# Side-chain substitutions in a minibinder against a nucleotidyl transferase domain

The target is a polymerase nucleotidyl transferase domain-containing protein from a marine sediment metagenome.

Target sequence: MVQNLLKEIKNWAHKNNNLDSLLLVGSYARNKAHQDSDIDLVLIFNDPKKYVNNLDWIKEFGEIEKYEIEYWGRVTSIRTWYKNGIEVEFGITSVEWAEIPVDSGTFRIVSDGSKILVDKSKKLEQLLSEVKKSKIRIGQNYFI

Starting minibinder: MRSASELAEEAVRYVERNDPEFAEYLRRKGALGPGAISEEELRRFIANIARKLREFRAARRRRR

Structure prediction before any mutation:
Amino acid sequence: MVQNLLKEIKNWAHKNNNLDSLLLVGSYARNKAHQDSDIDLVLIFNDPKKYVNNLDWIKEFGEIEKYEIEYWGRVTSIRTWYKNGIEVEFGITSVEWAEIPVDSGTFRIVSDGSKILVDKSKKLEQLLSEVKKSKIRIGQNYFI
Amino acid sequence: MRSASELAEEAVRYVERNDPEFAEYLRRKGALGPGAISEEELRRFIANIARKLREFRAARRRRR
């Protein structure tokens, strides 16, 4: 069920010309998810305001029970509870989220574990490379 | 006068000293601390933090 939903979101992201990249984070990225774990995604858009101001697009992935908007600075999170029991956190942001030098919040999220799902301009590949470089101590690769 | 980014960082440090469990929640959200946010983003950030803290503490009390 979760894997089918991720495939749907990934396919939608591929077709969306405004979306630059899609990153899986949180417990699913670390392979530590439980039955009640939410799916945590970072969506990097060229024009993110369109996707914050009109939420019709989240309906494409299922029938919605409820949603909640959370403002975390550069990221606007749309927490969506689908009627099938799945919770998705859509973290909506712009290309500046992945800028170099790496923001401390971005560094923490990437360091805790992430998986690239879509990376049209290779911004995520560059970001993950920069985070890895910042961990130059022997043995620090455990975070990636 | 302190910038919006400096005020946000101070709010985060206060949370880190006084509620480490909630501070870890904030870190997982990537909320801890881009230095460059606008005043509008700061206002929304602070309001969101205050709301989430109230919810977090209420849930913690119910576990007792």
């Amino acid at each position: 069920m979760v894997q089918n939903l991720l495939k749907e979101i990934k396919n939608w992201a591929h077709k969306n010309n405004n979306l630059d990249s899609l990153l899986l984070v949180g417990s699913y990225a670390r392979n530590k998810a439980h039955q009640d774990s939410d799916i945590d995604l970072v969506l990097i858009f060229n024009d993110p305001k369109k996707y914050v101001n009109n939420l019709d697009w989240i309906k494409e992935f299922g029938e919605i029970e409820k949603y909640e908007i959370e403002y975390w600075g550069r990221v606007t999170s749309i927490r969506t509870w689908y009627k099938n029991g799945i919770e998705v956190e859509f973290g909506i942001t712009s290309v500046e989220w992945a800028e170099i030098p790496v923001d401390s919040g971005t560094f923490r999220i990437v360091s805790d574990g992430s998986k690239i799902l879509v990376d049209k301009s290779k911004k995520l590949e560059q970001l993950l490379s920069e985070v890895k470089k910042s961990k130059i101590r022997i043995g620090q690769n455990y975070f990636i | 006068m302190r910038s919006a980014s400096e005020l946000a960082e101070e709010a985060v440090r206060y949370v880190e000293r006084n509620d480490p469990e909630f501070a870890e929640y904030l870190r997982r959200k990537g909320a801890l601390g881009p230095g460059a946010i606008s005043e509008e983003e700061l206002r929304r950030f602070i309001a969101n933090i205050a709301r989430k803290l109230r919810e977090f503490r209420a849930a913690r009390r119910r576990r007792r």

All structures and effects on binding described here were computed from predictions of the interface, and none was measured.

## Round 1: Glu55Tyr

Glu55Tyr was flagged as a possible loss of predicted affinity against the starting design, which remained the template (the best design so far). Binder Glu55, in helix 3, lay near the target's Glu68. Removing one of two neighboring negative charges might seem helpful, but the tyrosine variant could not be placed reliably on the target, and the contacts did not explain why.

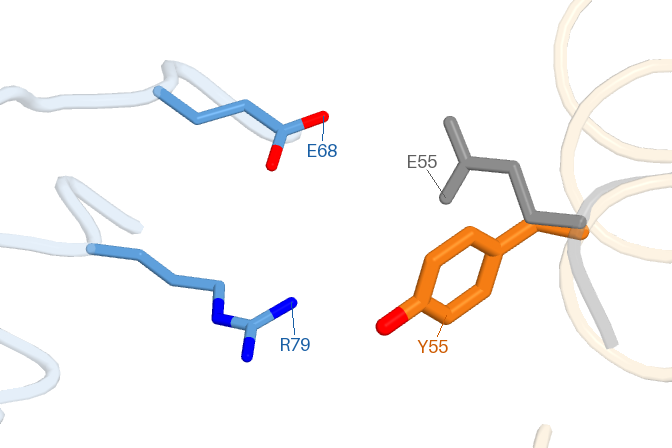
Glu55Tyr overlaid on the earlier pose near target Glu68 and Arg79, with the old side chain gray, the new one orange and target residues blue. The close-ups each come from a single predicted structure, whose polar contacts are dashed; the text follows the consensus of the predictions, so the two can differ.

## Round 2: Tyr25Glu + Ile49Val

With Tyr25Glu + Ile49Val, predicted binding deteriorated. Binder Tyr25 in helix 2 and Ile49 in helix 3 had both grazed the target's Trp72, and the variant's pose was uncertain. Trading a ring for a charge and shortening a hydrophobic side chain could each have made a poorer setting for the tryptophan.

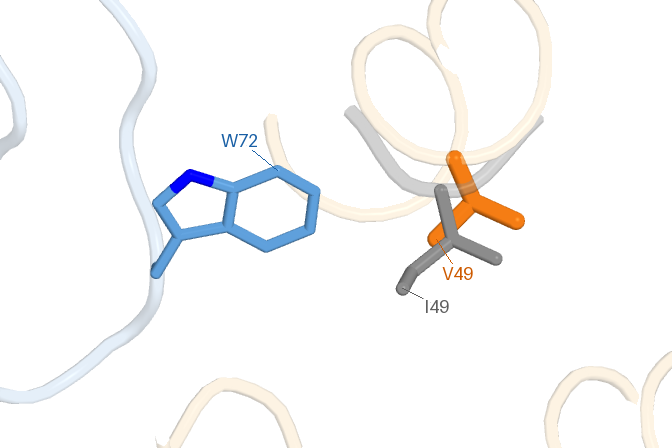
Ile49Val beside target Trp72.

## Round 3: Arg51Ser

Arg51Ser was likely a setback for predicted binding. Arg51, in the binder's helix 3, had formed a salt bridge with target Glu68. Serine is short and neutral, so losing that charge pair may be why no dependable pose emerged.

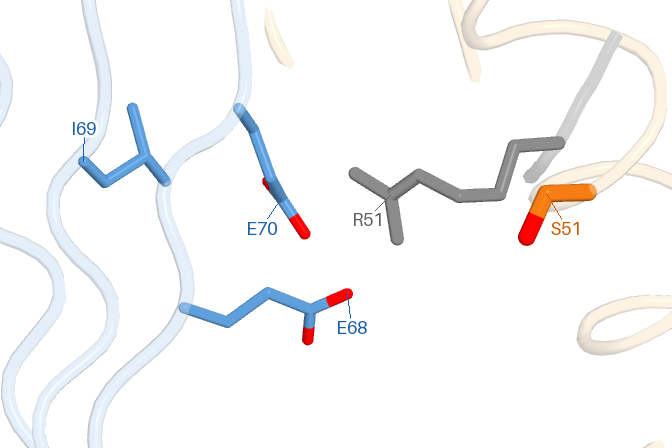
Arg51Ser overlaid on the earlier pose near target Glu68, Ile69 and Glu70.

## Round 4: Phe45Ile

The prediction flagged Phe45Ile for a possible drop in affinity. Phe45, in binder helix 3, had rested against target Trp72, whereas the variant had no well-defined placement. Isoleucine is also hydrophobic, which suggested that the broad, flat shape of the ring mattered.

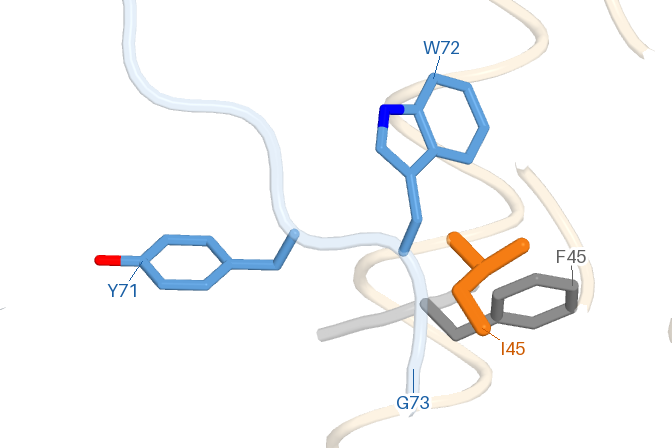
Phe45Ile with target Tyr71, Trp72 and Gly73.

## Round 5: Ala31Ile

Modelled binding weakened with Ala31Ile. Ala31, in the binder loop between helices 2 and 3, had touched target Trp72 with its single methyl group. The variant did not dock convincingly, perhaps because a branched side chain crowded the tryptophan or strained the loop.

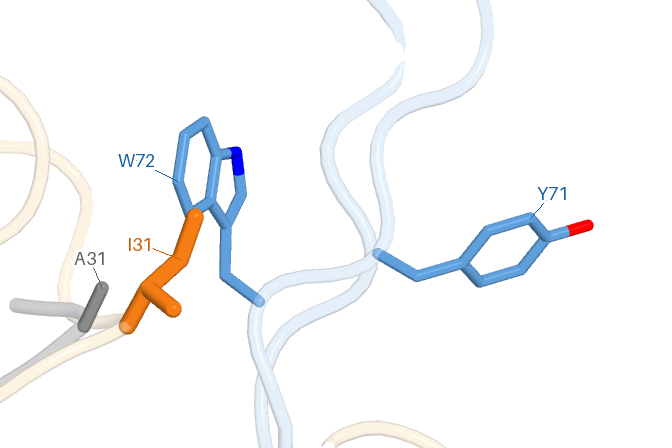
Ala31Ile overlaid on the earlier pose near target Tyr71 and Trp72.

## Round 6: Arg44Glu

Arg44Glu was expected to be a step back. Arg44, in binder helix 3, had lain against target Tyr71, and its replacement left the pose in doubt. Arginine's long chain and flat, positive tip suit an aromatic ring, and glutamate probably made a poorer partner.

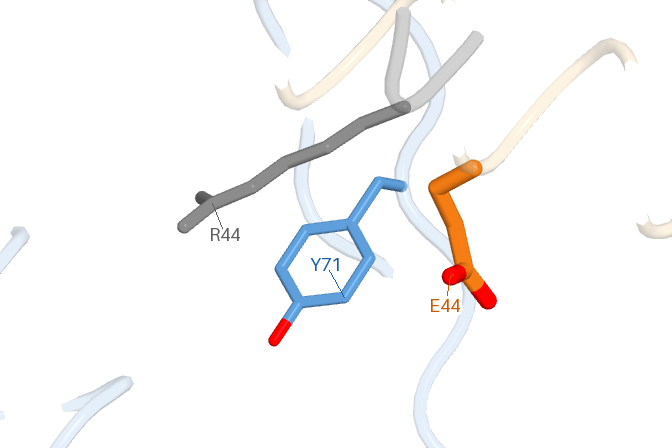
Arg44Glu beside target Tyr71.

## Round 7: Glu41Thr

Glu41Thr drew a flag for possibly lower predicted affinity. Glu41, early in binder helix 3, had no consistent target contact, so no lost interaction accounted for the variant's unreliable pose. Threonine branches near the backbone and may have suited the helix less well.

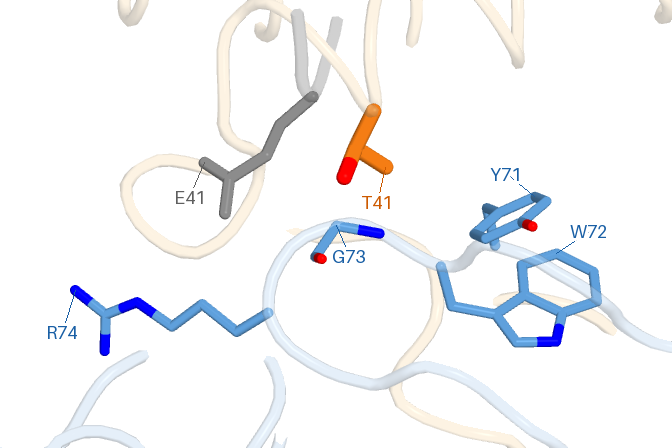
Glu41Thr overlaid on the earlier pose near target Tyr71, Trp72, Gly73 and Arg74.

## Round 8: Lys29Ile + Gly33Asn

Computed binding declined with Lys29Ile + Gly33Asn, and the starting design was still the template. Lys29, in binder helix 2, had leaned on target Trp72 while forming a salt bridge with target Glu89. Gly33, in the binder loop, had only brushed target Asp103 and Ser104. The variant's placement was unresolved. Losing the lysine's double role was a plausible cause, though neither substitution was tested alone.

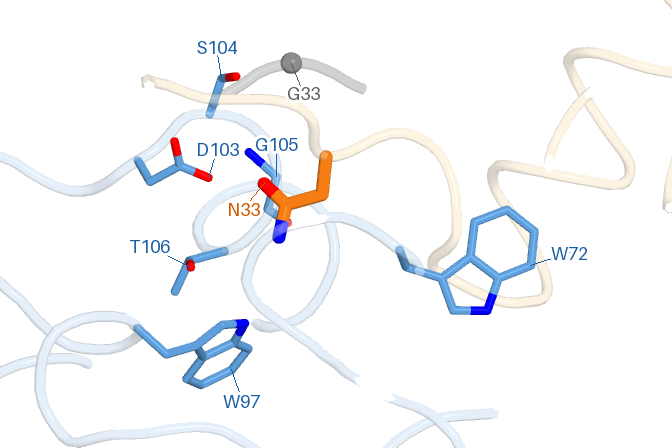
Gly33Asn near target Trp72, Asp103, Ser104 and Gly105.

## Round 9: Gly33Asp + Ile37Trp

Gly33Asp + Ile37Trp was likely an improvement in predicted binding, and this variant became the template. Both positions lay in the binder loop. Where Gly33 had made only glancing contact, Asp33 hydrogen-bonded to target Ser104. Ile37 had lacked a regular partner, but the larger Trp37 spread across target Trp72, Gly73 and Arg74. Glycine leaves room for such a ring, and tryptophan and arginine offer flat surfaces to rest on.

Elsewhere, binder Tyr25 gained a hydrogen bond to target Glu70, and binder Glu41 settled against target Gly73 and Arg74. The gain could not be apportioned between the two substitutions.

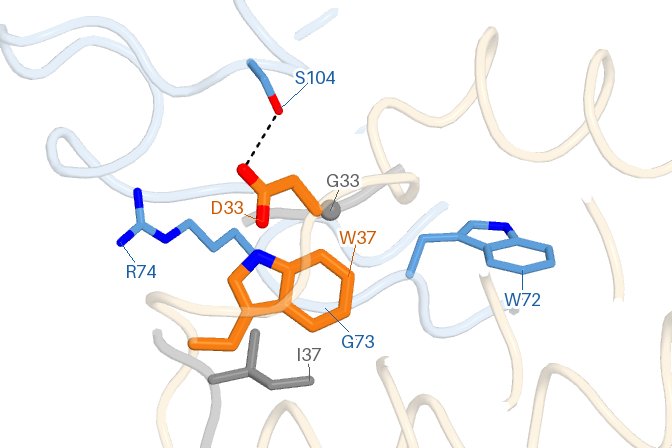
Ile37Trp and Gly33Asp with target Trp72, Gly73, Arg74 and Ser104.

## Round 10: Phe22Tyr + Arg27Trp

Phe22Tyr + Arg27Trp was flagged for a possible large loss of predicted affinity. In the template's helix 2, Phe22 had skimmed target Trp72 and Arg27 had formed a salt bridge with target Asp112. No credible pose was found for the variant. Tryptophan cannot supply that charge pair, but the hydroxyl added at binder position 22 may also have contributed.

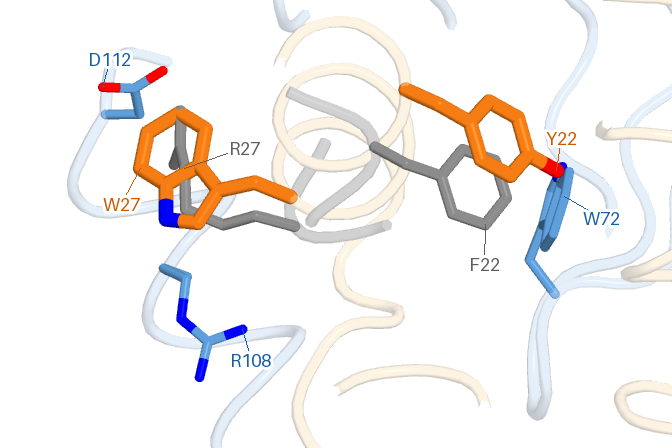
Arg27Trp and Phe22Tyr with target Trp72, Arg108 and Asp112.

## Round 11: Ala36Leu

Predicted binding fell below the template's with Ala36Leu. Ala36, in the binder loop, had made a backbone hydrogen bond to target Arg74. Leu36 kept it and also reached target Asp103, while binder Glu41 gained a salt bridge with target Arg74. These additions did not explain the decline, although a greasy side chain is a poor companion for aspartate.

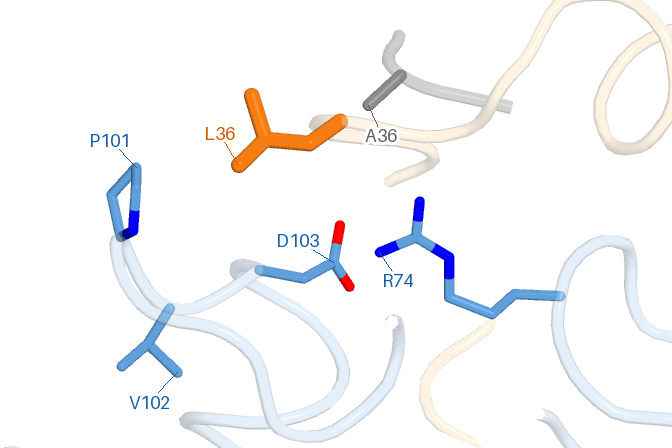
Ala36Leu near target Arg74, Pro101, Val102 and Asp103.

## Round 12: Arg28Lys

Arg28Lys was likely a wash for predicted binding, and the template was kept. Both side chains at this position in binder helix 2 made only marginal contact with target Ile109. Exchanging two long, positive residues at the edge of the interface apparently mattered little.

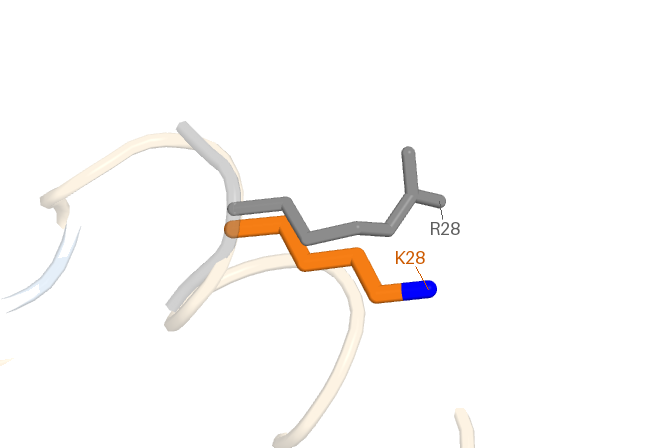
Arg28Lys, with no target residue close enough to be drawn.

## Round 13: Phe45Met

Phe45Met raised a flag for a possible steep fall in predicted affinity. The template's Phe45 still lay against target Trp72, and the methionine variant could not be positioned with any certainty. Neither branched isoleucine nor flexible methionine had substituted well, strengthening the inference that this spot favored an aromatic ring.

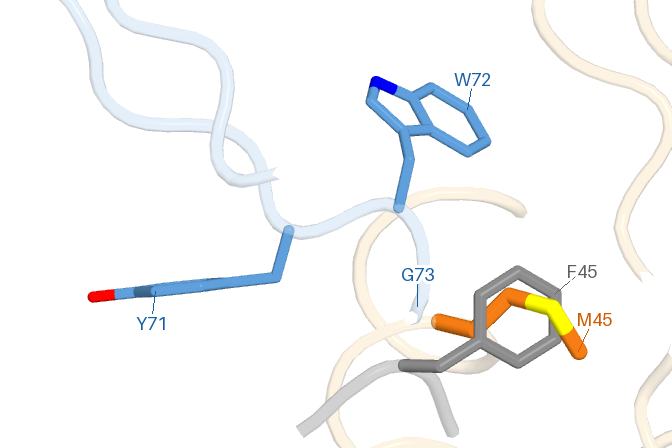
Phe45Met with target Tyr71, Trp72 and Gly73.

## Round 14: Asn48Phe

Modelled binding improved greatly with Asn48Phe, which was carried into the template. Asn48, in binder helix 3, had contacted target Glu70 and Tyr71 and hydrogen-bonded to the latter's backbone. Phe48 gave up that bond but covered both residues and target Trp72 as well. Binder Ile49 also closed in on the tryptophan.

Other contacts disappeared: binder Tyr25 lost its hydrogen bond to target Glu70, and binder Lys52 lost its packing there and a salt bridge with target Glu68. Burying more of this aromatic stretch of target strand apparently outweighed those losses.

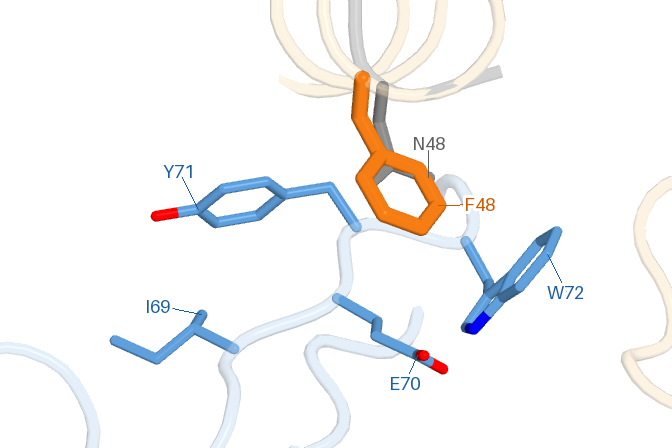
Asn48Phe with target Ile69, Glu70, Tyr71 and Trp72.

## Round 15: Glu41Gln

Glu41Gln was likely a gain in predicted binding, and it joined the template. Binder Glu41 had sat against target Gly73 and Arg74, but close to the like charge of target Glu96. Gln41 kept the packing without the charge, and binder Trp37 renewed its contact with target Trp72. Relief of repulsion was a reasonable explanation. Threonine, tried on the starting design, was also neutral but lacked glutamine's reach and ease in a helix.

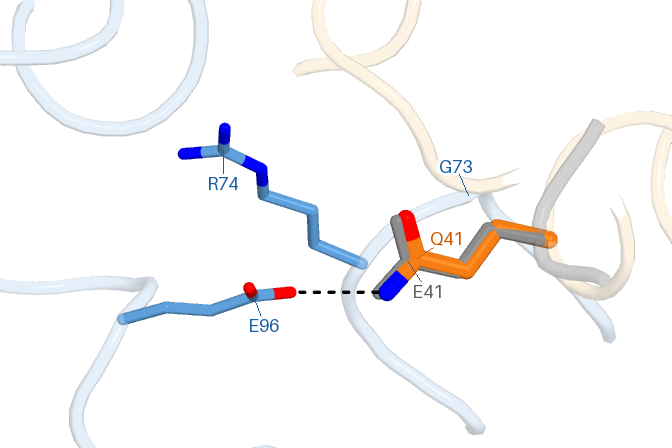
Glu41Gln with target Gly73, Arg74 and Glu96.

## Round 16: Ala36Val

Ala36Val was flagged as a possible cost to predicted affinity. Val36 preserved the binder's backbone hydrogen bond to target Arg74 and added packing against it. Binder Glu24, Ala31 and Leu32 picked up contacts with target Arg108, Trp72 and Ser104, respectively. However, binder Arg27 lost its salt bridge with target Asp112, and binder Asp33 its hydrogen bond to target Ser104. Taken with the leucine result, this suggested that extra bulk here suited the loop poorly.

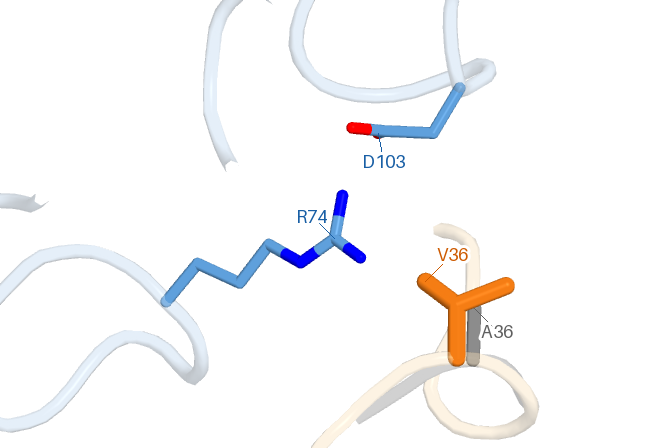
Ala36Val near target Arg74 and Asp103.

## Round 17: Tyr25Glu + Ala50Glu

Computed binding deteriorated sharply with Tyr25Glu + Ala50Glu. The template's Tyr25 had pressed against target Trp72, while Ala50 in helix 3 had no stable target contact. The variant adopted a different pose, in which neither glutamate engaged the target consistently. Loss of the tyrosine ring may have loosened the original site, though Ala50Glu could have shared the blame.

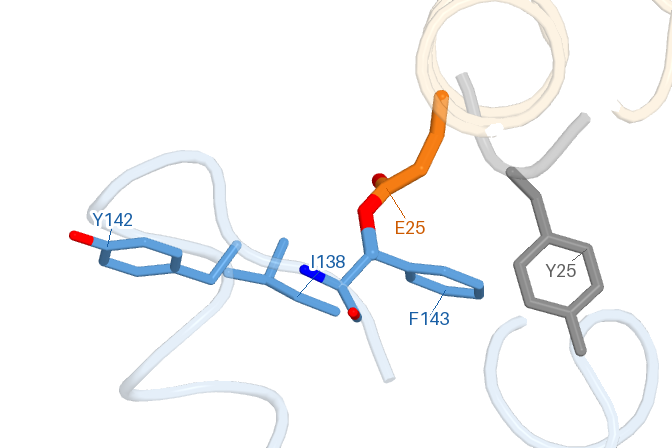
Tyr25Glu, with the old binder overlaid on the new pose, near target Ile138, Tyr142 and Phe143.

## Round 18: Arg44Leu

Arg44Leu was likely a major setback for predicted binding. Binder Arg44 had still been lying along target Tyr71, and the leucine variant lacked a trustworthy pose. Since both an acidic and a hydrophobic replacement had fared poorly, arginine's length, positive charge or both seemed to matter.

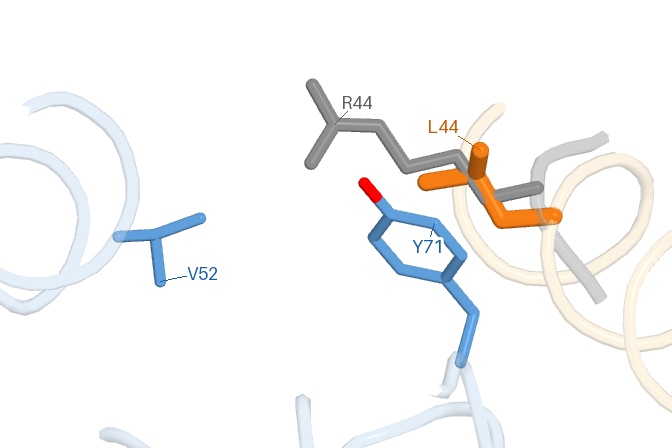
Arg44Leu overlaid on the earlier pose near target Val52 and Tyr71.

## Round 19: Tyr25Glu + Ala36Val

Tyr25Glu + Ala36Val was flagged for a possible large drop in predicted affinity. The pose shifted: binder Glu25 only grazed target Trp72, and binder Val36 no longer hydrogen-bonded to target Arg74, keeping just a faint contact. Binder Trp37 also came away from target Trp72. Ala36Val alone had cost less on the same template, which pointed to Tyr25Glu as the source of the extra loss.

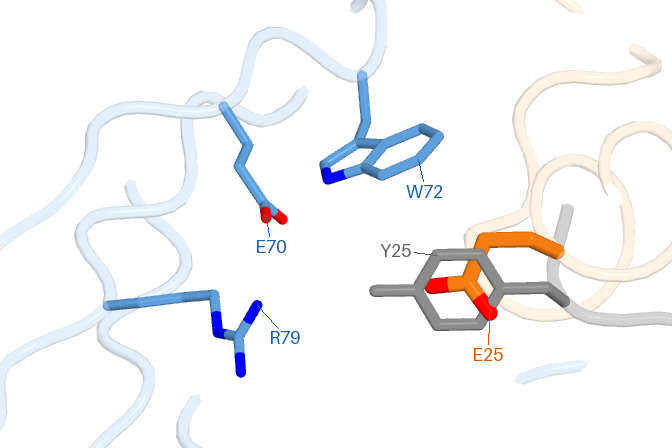
Tyr25Glu near target Glu70, Trp72 and Arg79.

## What the predictions favor for this target

The best design was the template from round 15, carrying Gly33Asp + Ile37Trp + Glu41Gln + Asn48Phe. It had a confidently modelled interface and was predicted to bind far better than the starting design.

Final minibinder: MRSASELAEEAVRYVERNDPEFAEYLRRKGALDPGAWSEEQLRRFIAFIARKLREFRAARRRRR

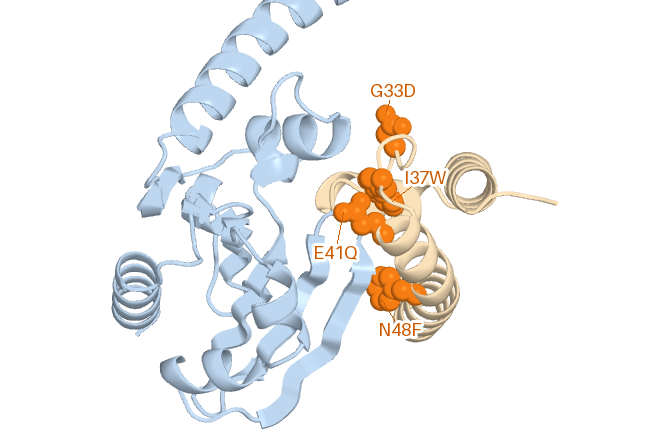
The final complex, with the target pale blue, the binder pale orange and side chains that differ from the start as orange spheres.

Above all, the predictions favored enclosing the target's Trp72 in aromatic and hydrophobic side chains. Binder Tyr25, Trp37, Phe45 and Phe48 supplied rings, with Leu26 and Ile49 alongside. Binder Lys29 and Lys52 laid their chains against the tryptophan while pairing with target Glu89 and Glu70, respectively.

Around that center, the predictions favored arginine at binder position 44 against target Tyr71, a long neutral side chain at 41 near target Glu96, and a small residue at 36, whose backbone bonded to target Arg74. Binder Arg27 paired with target Asp112 and binder Asp33 with target Ser104, although neither position was varied alone.

The predictions disfavored aliphatic replacements for binder Phe45, glutamate at 25, loss of Arg44, and bulkier hydrophobic residues at 36. On the starting design, they also went against enlarging Ala31 or removing Arg51. Additional contacts did not always help, and the largest predicted gain came from giving up a hydrogen bond to place a ring against the target's aromatic strand.